# Editing an antibody Fv against an Actinomycetes Immunity protein 35 domain-containing protein

Target sequence: MTQDELELDMRRLNLPTFAYSLGSDRDEAYCLTHEADGWHVYYSERGNRNSEEVFSTEAAACARLRERVLSDGAVRQWMSGHGNP

Starting Fv: VH: QVQLQQWGAGLLKPSETLSLTCGVYGESIFIRSWSWVRQPPGKRLEWIGEITRSLDPYYHPSLKSRVTISLDMSKNQFSLNLTSVTAADTAVYFCARINSELSRALDPWGQGTLVTVSS VL: DIQMTQSPSFVSASVGDRVTITCRASQGISNHLAWYQQKPGKAPKLVIYAASNLHSGVPSRFSGSGSGTEFTLTISSLQPEDFATYYCQHGNGNYSFGQGTKLEIK

Modelled complex:
């Protein structure tokens, strides 16, 4: 799974776009960035990186980001309470 | 274009509660984080606190016991309450958006409200 | 608590001059530093974010540099509209502002 494929998949699942960011940092969101030492997956909290994981492949990072967003309690509650804002 | 407009009472007596409201126009308040900042006359800007989209408030330690920042989702507004005011709380108060696309820089700002606490 | 210290506190300069304002953080803040311009009776306006990125609509004569603990804002050729007070701000976790630098016409 590439980043572009992940973006399409997240849209098909109707996930809240404020909960994640692909390619750049976004505060209060799960982020995926490609840096010199690999693909980083983390939660951005007030400008800090929480629970940061680094992957050697894009596919592993994309799968992990998807898993973290879908497993997030607030995201799951949002999804069960309504499909759109 | 996102715009912030603020209102509230500008003249208070000591021991009263400061109450200001900031209306958010052009975007849903729910998906962002929001801040209040104040500026005493002739002094530097002072951060008061913020409330995140997960509804977690964070306050400056010197104000934590007296300050509450709240969201009103139905009105697309957020507010500042500061209890037990004294003359030291006289300042221009600003609301601002924490802009995640600009590395948490504050943009845009509200127009400012001068709050004067009589002695 | 991260303390932000600006220097100088006051600059007297002429139109066309080059001005450099510095901001020092009490501990490393990477590039989490913004610069604001404020005119009397107005809200601050964002000039630079993430230490070196020019905010949309800000003239290219403004530039920012630095990382870690030392940062600069430079105005390469002052214009009449640039006379204002400038603030740096640390934006990671709890925010803090520098004391300001007032830029006045000579």
């Amino acid at each position: 799974m590439t980043q572009d494929e992940l973006e399409l998949d997240m849209r098909r699942l109707n996930l809240p776009t404020f909960a994640y960011s692909l390619g750049s940092d976004r505060d209060e969101a799960y982020c995926l960035t490609h840096e010199a030492d690999g693909w980083h997956v983390y939660y951005s909290e007030r400008g800090n990186r929480n629970s940061e994981e680094v992957f050697s492949t894009e596919a592993a990072a994309c799968a992990r980001l998807r898993e973290r967003v879908l497993s997030d309690g607030a995201v799951r509650q949002w999804m069960s309470g309504h499909g759109n804002p | 274009q996102v715009q912030l407009q603020q209102w509230g009472a500008g003249l208070l007596k000591p021991s009263e509660t400061l109450s200001l409201t900031c209306g958010v126009y052009g975007e849903s308040i729910f998906i962002r984080s929001w801040s209040w900042v104040r500026q005493p006359p002739g002094k530097r800007l002072e951060w008061i606190g913020e409330i995140t989209r997960s509804l977690d408030p964070y306050y400056h330690p010197s104000l934590k016991s007296r300050v509450t920042i709240s969201l009103d989702m139905s009105k697309n507004q957020f507010s500042l309450n500061l209890t037990s005011v004294t003359a030291a709380d006289t300042a221009v108060y600003f609301c601002a958006r924490i802009n995640s696309e600009l590395s948490r820089a504050l943009d845009p700002w509200g127009q400012g409200t001068l709050v004067t606490v009589s002695s | 608590d991260i303390q932000m210290t600006q220097s100088p506190s006051f600059v007297s300069a002429s139109v066309g001059d080059r001005v450099t304002i510095t901001c020092r953080a009490s501990q490393g803040i990477s590039n989490h530093l913004a610069w604001y311009q404020q005119k009397p009776g107005k809200a601050p306006k964002l000039v630079i974010y993430a230490a070196s990125n020019l905010h949309s609509g800000v003239p290219s004569r403004f530039s920012g540099s630095g990382s870690g603990t030392e940062f600069t804002l430079t105005i390469s050729s002052l214009q009449p509209e640039d006379f204002a007070t400038y603030y740096c701000q640390h934006g990671n976790g709890n925010y803090s502002f520098g004391q300001g630098t007032k830029l006045e016409i000579k």

Binder residues are marked HC (heavy chain) or LC (light chain), and unmarked residues belong to the target. Numbering runs sequentially along each chain, without an antibody scheme. All structures and binding effects here were computed, not measured.

The site combined a hydrophobic helical patch (F18, W78), an acidic stretch (D25, D27, E28) and a strand running into a loop (E45, R46, G47). In the starting design, HC F30 and HC I31 covered the patch, HC R53 lay against F18 and E28, and HC R104 paired with D27. HC E50, HC Y58 and CDR-L3 surrounded R46. Each variant was built on and compared with the baseline, the best design so far.

## 1. HC R53I

With HC R53I, the binder ended up binding worse in the prediction. The arginine had rested against F18 and E28 and hydrogen-bonded to the E28 backbone. No reliable pose emerged with isoleucine, which probably lacked the reach and charge for this partly acidic spot. The edit was dropped.

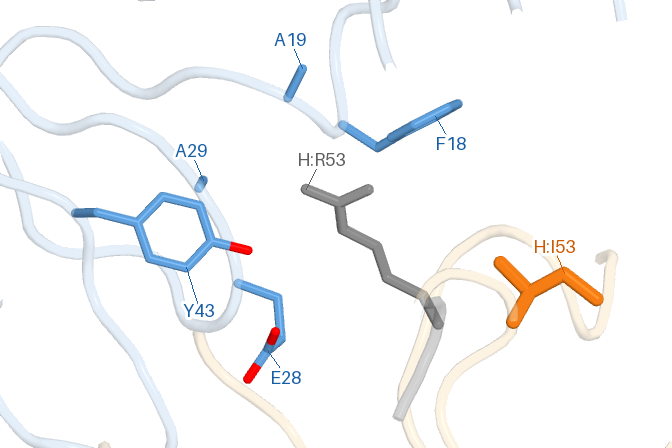
HC R53I overlaid on the earlier pose, with the old side chain gray, the new one orange and target residues, including F18, E28 and Y43, blue. These views use one predicted model apiece and draw its polar contacts as dashes; some don't hold up in repeat predictions, and the text doesn't count them.

## 2. LC N92G/G93N

LC N92G/G93N weakened predicted binding and was discarded. LC N92 had touched G47 and hydrogen-bonded to N48, while the LC G93 backbone bonded to R46. The variant could not be placed with confidence. Moving the glycine may have changed the loop shape behind those bonds.

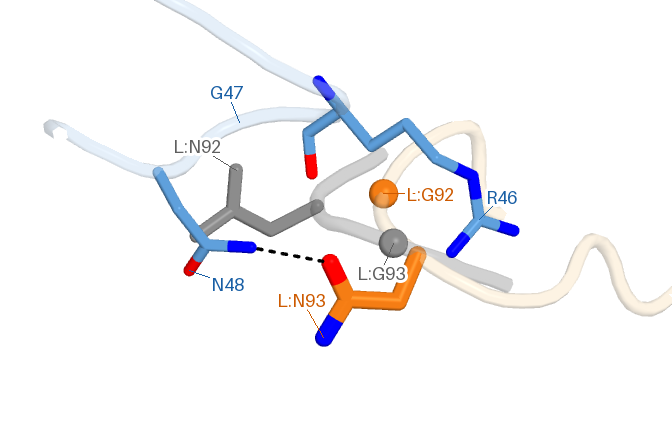
LC N92G/G93N beside target R46, G47 and N48.

## 3. HC R53K and LC G93R

HC R53K with LC G93R made the modelled binder less sticky, and neither was kept. Both original residues had hydrogen-bonded to the target backbone, at E28 and R46 respectively. The new pose was uncertain, but lysine offers fewer hydrogen-bond donors, and an added arginine might have repelled R46.

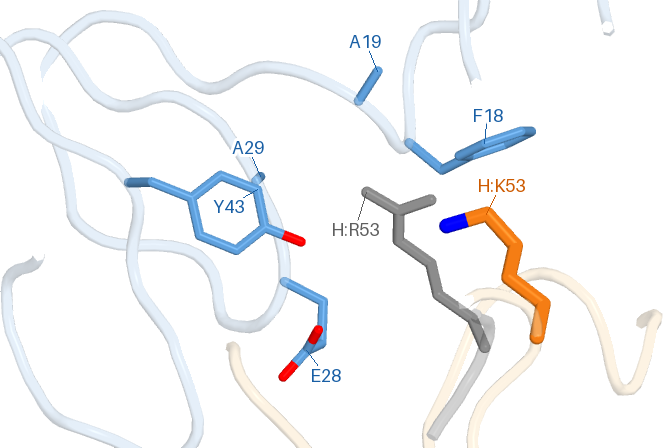
HC R53K overlaid on the earlier pose near target F18, E28 and Y43.

## 4. HC R53K/Y58R

As for HC R53K/Y58R, the binder was predicted to bind worse, so the baseline stood. HC Y58 had hydrogen-bonded to E45 and leaned on R46. Replacing its ring with a positive charge may have been unfavorable there, but no dependable pose emerged, and HC R53K could equally have been responsible.

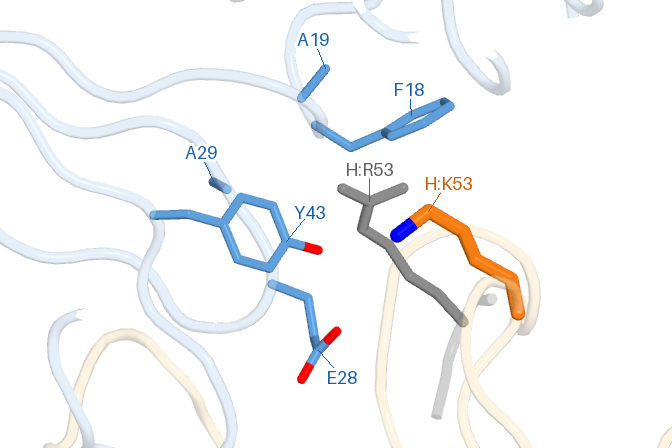
HC R53K superimposed on the earlier pose beside target F18, E28 and Y43.

## 5. HC Y58Q and LC G93D

HC Y58Q with LC G93D weakened computed binding and was set aside. Both original residues had contacted R46, and the new contacts could not be established. Although aspartate could attract R46, losing the aromatic ring or the flexible glycine may have cost more.

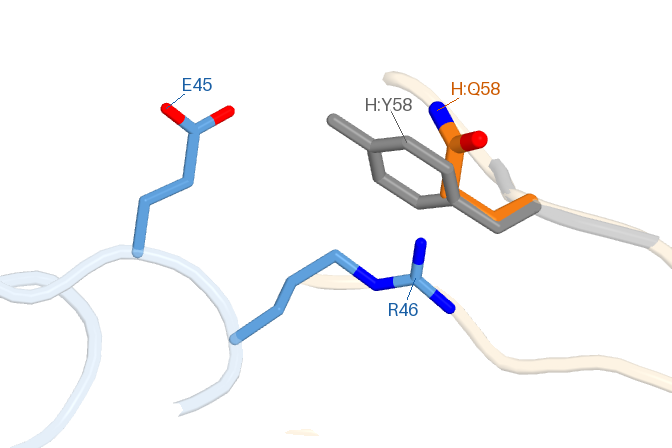
HC Y58Q overlaid on the earlier pose near target E45 and R46.

## 6. HC S33G/S100P/S103K

HC S33G/S100P/S103K left the modelled binder about as sticky as before, and the baseline stayed. HC K103 formed a salt bridge with D25 where serine had made no lasting contact, and HC P100 reached R26 as well as D27. Losses may have offset these gains: HC G33 gave up a faint touch on E28, HC R53 stopped packing against E28, and LC N92 against G47.

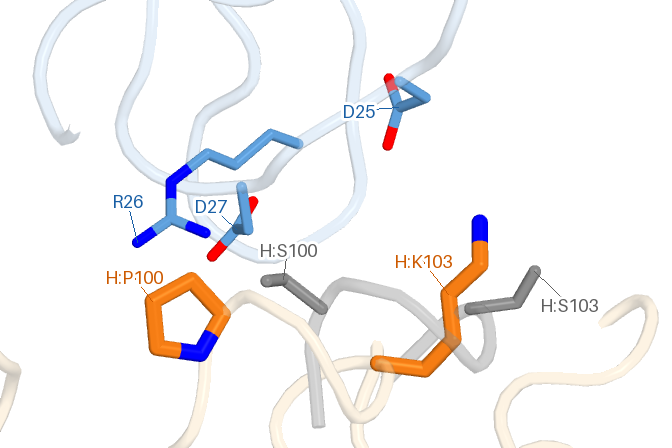
HC S100P/S103K beside target D25, R26 and D27.

## 7. HC S100P and LC N94D

With HC S100P and LC N94D, the binder ended up binding better in the prediction, and both edits entered the baseline. LC D94 turned a hydrogen bond with R46 into a salt bridge. HC P100 kept the D27 contact and may have stiffened CDR-H3. Elsewhere, HC R53 gained a hydrogen bond to Y43 and LC N92 lost its G47 packing. The new charge pair was a plausible contributor, though neither edit was tested alone.

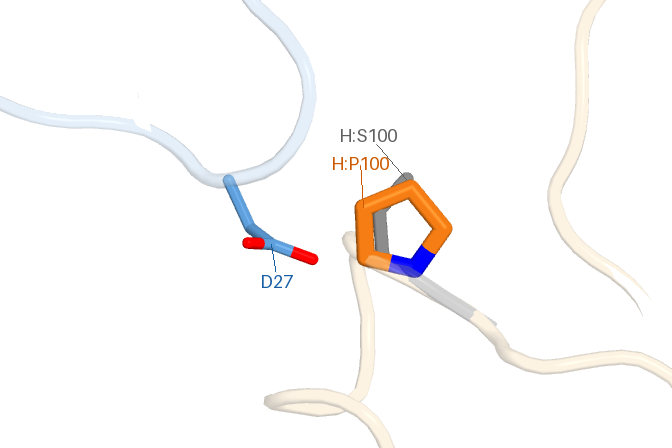
HC S100P beside target D27, with the old binder overlaid on the new pose.

## 8. HC S54K

HC S54K strengthened predicted binding and was carried forward. Serine had hydrogen-bonded to E45. Lysine instead lay along Y43, hydrogen-bonded to Y30 and formed a salt bridge with D72. Its long aliphatic stem and charged tip apparently suited this aromatic and acidic surface, even though HC E101 lost a salt bridge with R26.

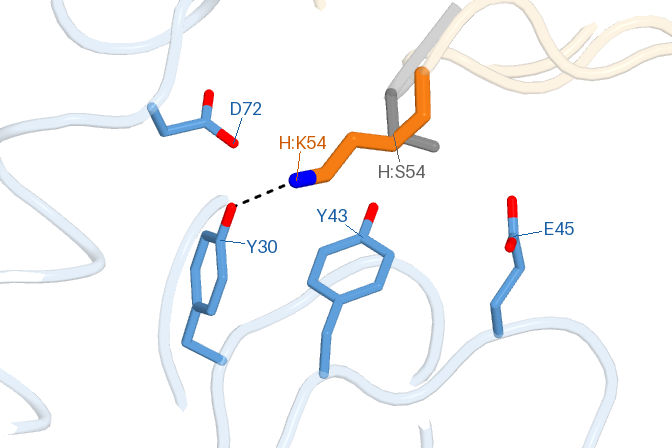
HC S54K among target Y30, Y43, E45 and D72.

## 9. HC E101Y and LC N92L

HC E101Y with LC N92L rendered the modelled binder far stickier, and both were kept. HC Y101 settled against R26, where glutamate had no longer held a stable contact. LC L92 exchanged a hydrogen bond to the G47 backbone for packing against that residue. Together, the new surfaces seemed to outweigh the loss of HC T52's contacts with E45 and HC E50's packing against R46.

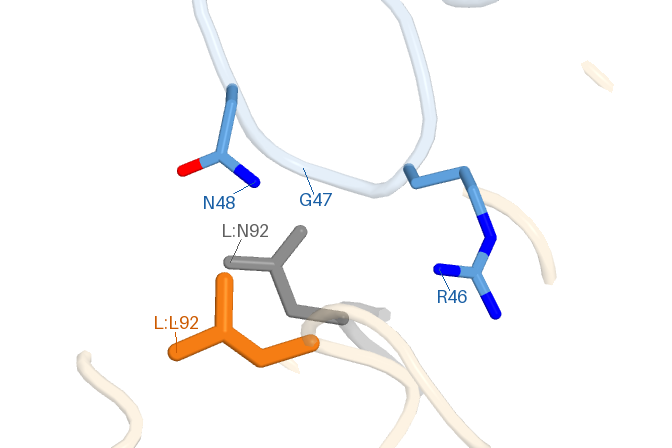
LC N92L near target R46, G47 and N48, with the old binder overlaid on the new pose.

## 10. HC R53K/Y101N/R104K

As for HC R53K/Y101N/R104K, predicted binding was far worse, and the edits were dropped. By then HC R53 contacted F18, E28 and Y43 and paired with D72, HC Y101 covered R26, and HC R104 lay against D27 and R46. No trustworthy pose emerged, though three smaller side chains may have left too much of the interface unfilled.

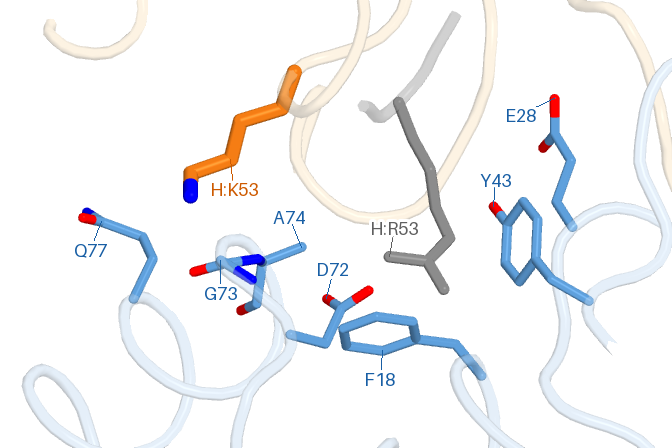
HC R53K overlaid on the earlier pose near target F18, E28, Y43 and D72.

## 11. HC R32L

HC R32L sharply weakened computed binding and was rejected. Arginine had only grazed F18, and leucine made no persistent contact. HC I31 lost W78, but HC Y58 gained a hydrogen bond to E45 and HC R104 a salt bridge with D27. These contacts did not explain so large a loss. The arginine may have supported the loop or complemented the site's negative charge.

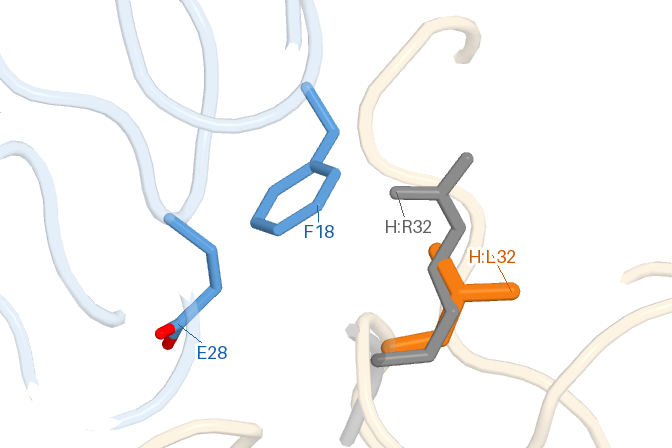
HC R32L near target F18 and E28.

## 12. HC S28P/I29A and LC H32Y

HC S28P/I29A with LC H32Y made the modelled binder stickier, and all three joined the baseline. LC Y32 rested against G47, which histidine had only brushed, and HC R104 regained its D27 salt bridge. HC P28 still only skimmed W78, and HC A29, like isoleucine, made no steady contact. The larger ring may have covered the target loop better, although a reshaped CDR-H1 could also have contributed.

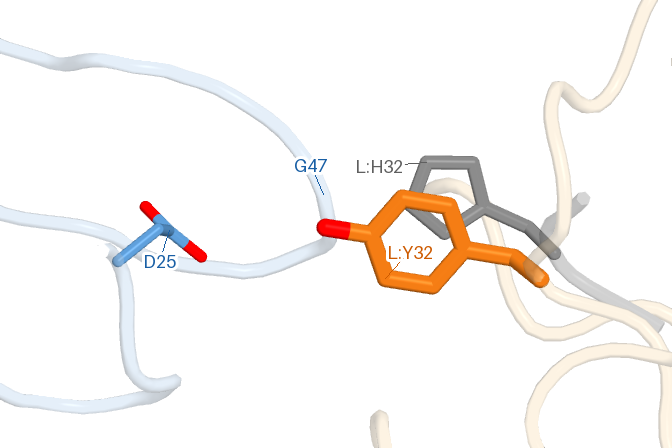
LC H32Y near target D25 and G47.

## 13. HC R53K/Y58S/Y101D

With HC R53K/Y58S/Y101D, the binder was predicted to bind far worse, and the baseline held. HC K53 kept E28 but lost F18, Y43 and D72. HC S58 scarcely reached R46, and HC S33 lost a hydrogen bond to E28. HC D101 traded packing for a salt bridge with R26, which apparently could not compensate for so much lost surface.

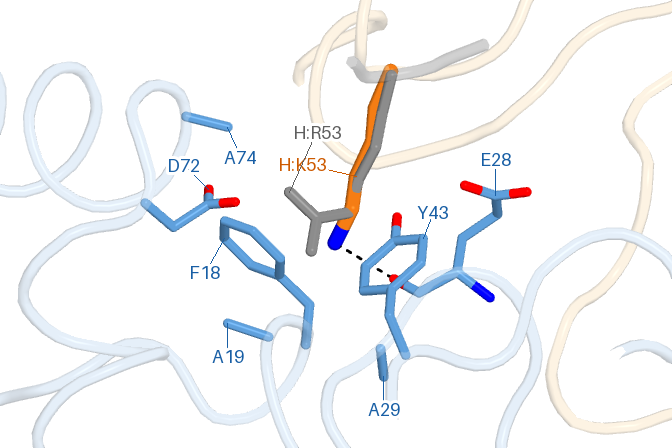
HC R53K among target F18, E28, Y43 and D72.

## 14. HC E50W/P100W and LC G93R

HC E50W/P100W with LC G93R greatly weakened predicted binding and was discarded. HC E50 had formed a salt bridge with R46, LC G93 had bonded to its backbone, and HC P100 had sat against D27. The variant had no credible pose. Three bulky replacements may have crowded the interface while making the surroundings of R46 more positive.

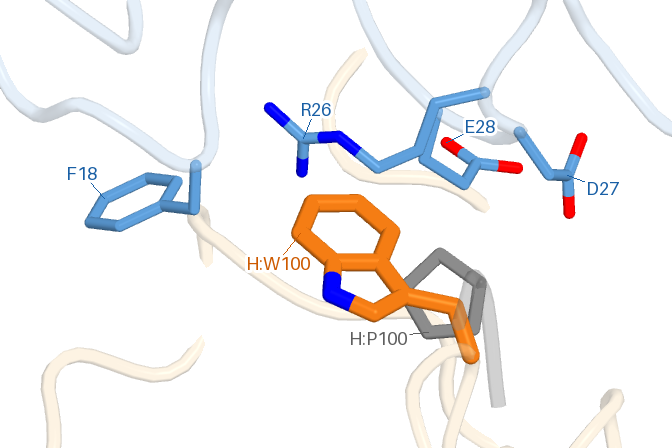
HC P100W near target F18, R26, D27 and E28.

## 15. HC R53Y and LC Y32L

HC R53Y with LC Y32L rendered the modelled binder far less sticky, and neither was retained. LC L32 still met G47. HC Y53 preserved the hydrogen bonds to E28 and Y43 and reached A74, but lost the Y43 packing and D72 salt bridge. HC F30 shifted from A74 and Q77 to F18, HC I31 lost W78, and HC E50 came near the like-charged E28. The missing positive charge probably mattered, though the edits were not separated.

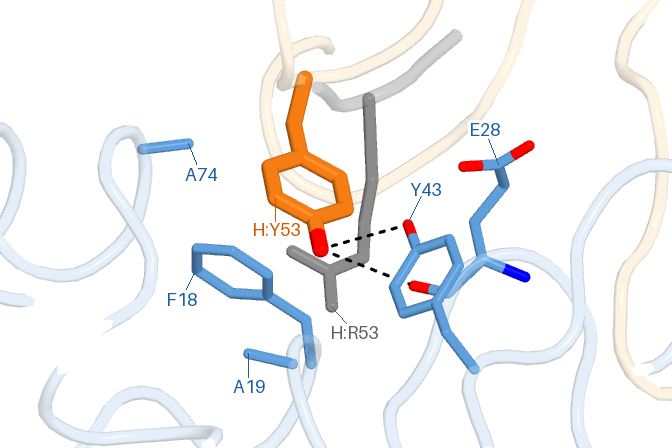
HC R53Y near target F18, E28, Y43 and A74, with the old binder overlaid on the new pose.

## 16. HC R53I and LC G91P

As for HC R53I with LC G91P, computed binding was worse, and both were dropped. HC I53 held only E28, though HC K54 took over the D72 salt bridge. LC P91 lost glycine's slight touch on R46. Nearby, LC G93 and LC D94 lost their bonds to R46 and LC Y32 left G47, suggesting that proline had distorted CDR-L3.

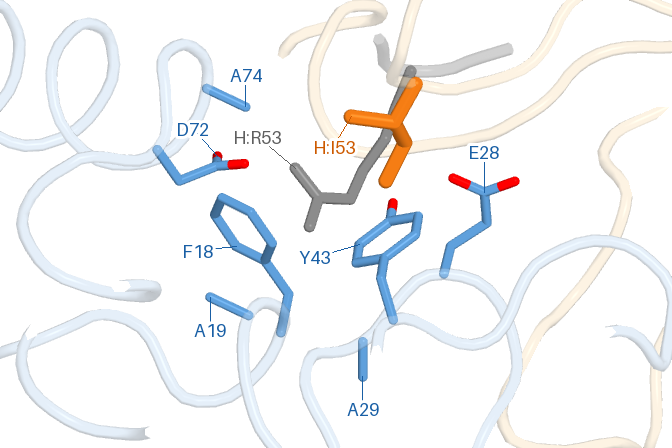
HC R53I among target F18, E28, Y43 and D72.

## 17. HC R53K/K54L

HC R53K/K54L severely weakened predicted binding and was not adopted. HC K53 retained E28 and the Y43 packing but lost F18, D72 and the Y43 hydrogen bond. HC L54 still lay against Y43 but could not bond to Y30. Packing alone seemed a poor substitute for this polar network.

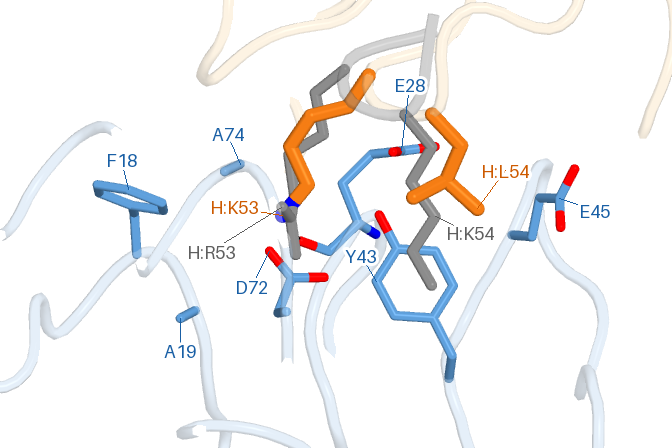
HC R53K/K54L among target F18, E28, Y43, E45 and D72.

## The best design

Variant 12 was the best overall, with far better predicted binding than the start and a confidently modelled interface. It carried HC S28P/I29A/S54K/S100P/E101Y and LC H32Y/N92L/N94D.

Final Fv: VH: QVQLQQWGAGLLKPSETLSLTCGVYGEPAFIRSWSWVRQPPGKRLEWIGEITRKLDPYYHPSLKSRVTISLDMSKNQFSLNLTSVTAADTAVYFCARINPYLSRALDPWGQGTLVTVSS VL: DIQMTQSPSFVSASVGDRVTITCRASQGISNYLAWYQQKPGKAPKLVIYAASNLHSGVPSRFSGSGSGTEFTLTISSLQPEDFATYYCQHGLGDYSFGQGTKLEIK

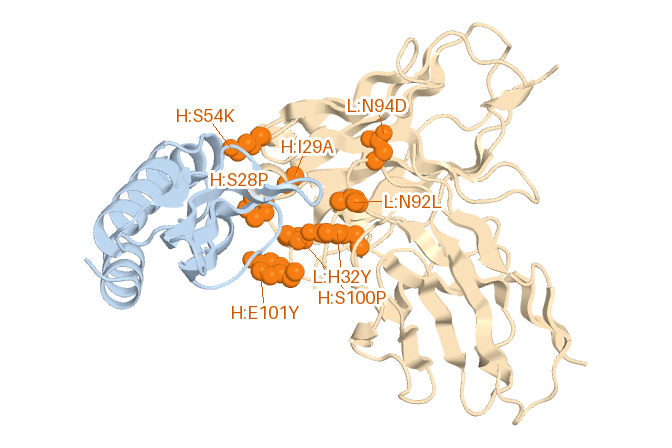
The final complex, with the target pale blue, the binder pale orange and side chains changed from the start as orange spheres.

## What the target wanted

The predictions favored long, positive side chains facing the aromatic and acidic surface: arginine at HC 53, spanning F18, E28, Y43 and D72, and lysine at HC 54, reaching Y30 and Y43. Around R46 they favored acids at HC 50 and LC 94, tyrosine at HC 58 and glycine at LC 93. Nonpolar and aromatic groups covered the rest, with HC F30 and HC I31 on the helical patch, HC P100 on D27, HC Y101 on R26, and LC Y32 and LC L92 on G47. HC R104 added a salt bridge to D27.

The predictions disfavored every variant that replaced HC R53, even with lysine, and every one that replaced HC Y58 or LC G93, although most of that evidence came from combined edits. They also argued against crowding R46 and D27 with bulky residues, and against leucine in place of HC R32, even though that arginine hardly contacted the target.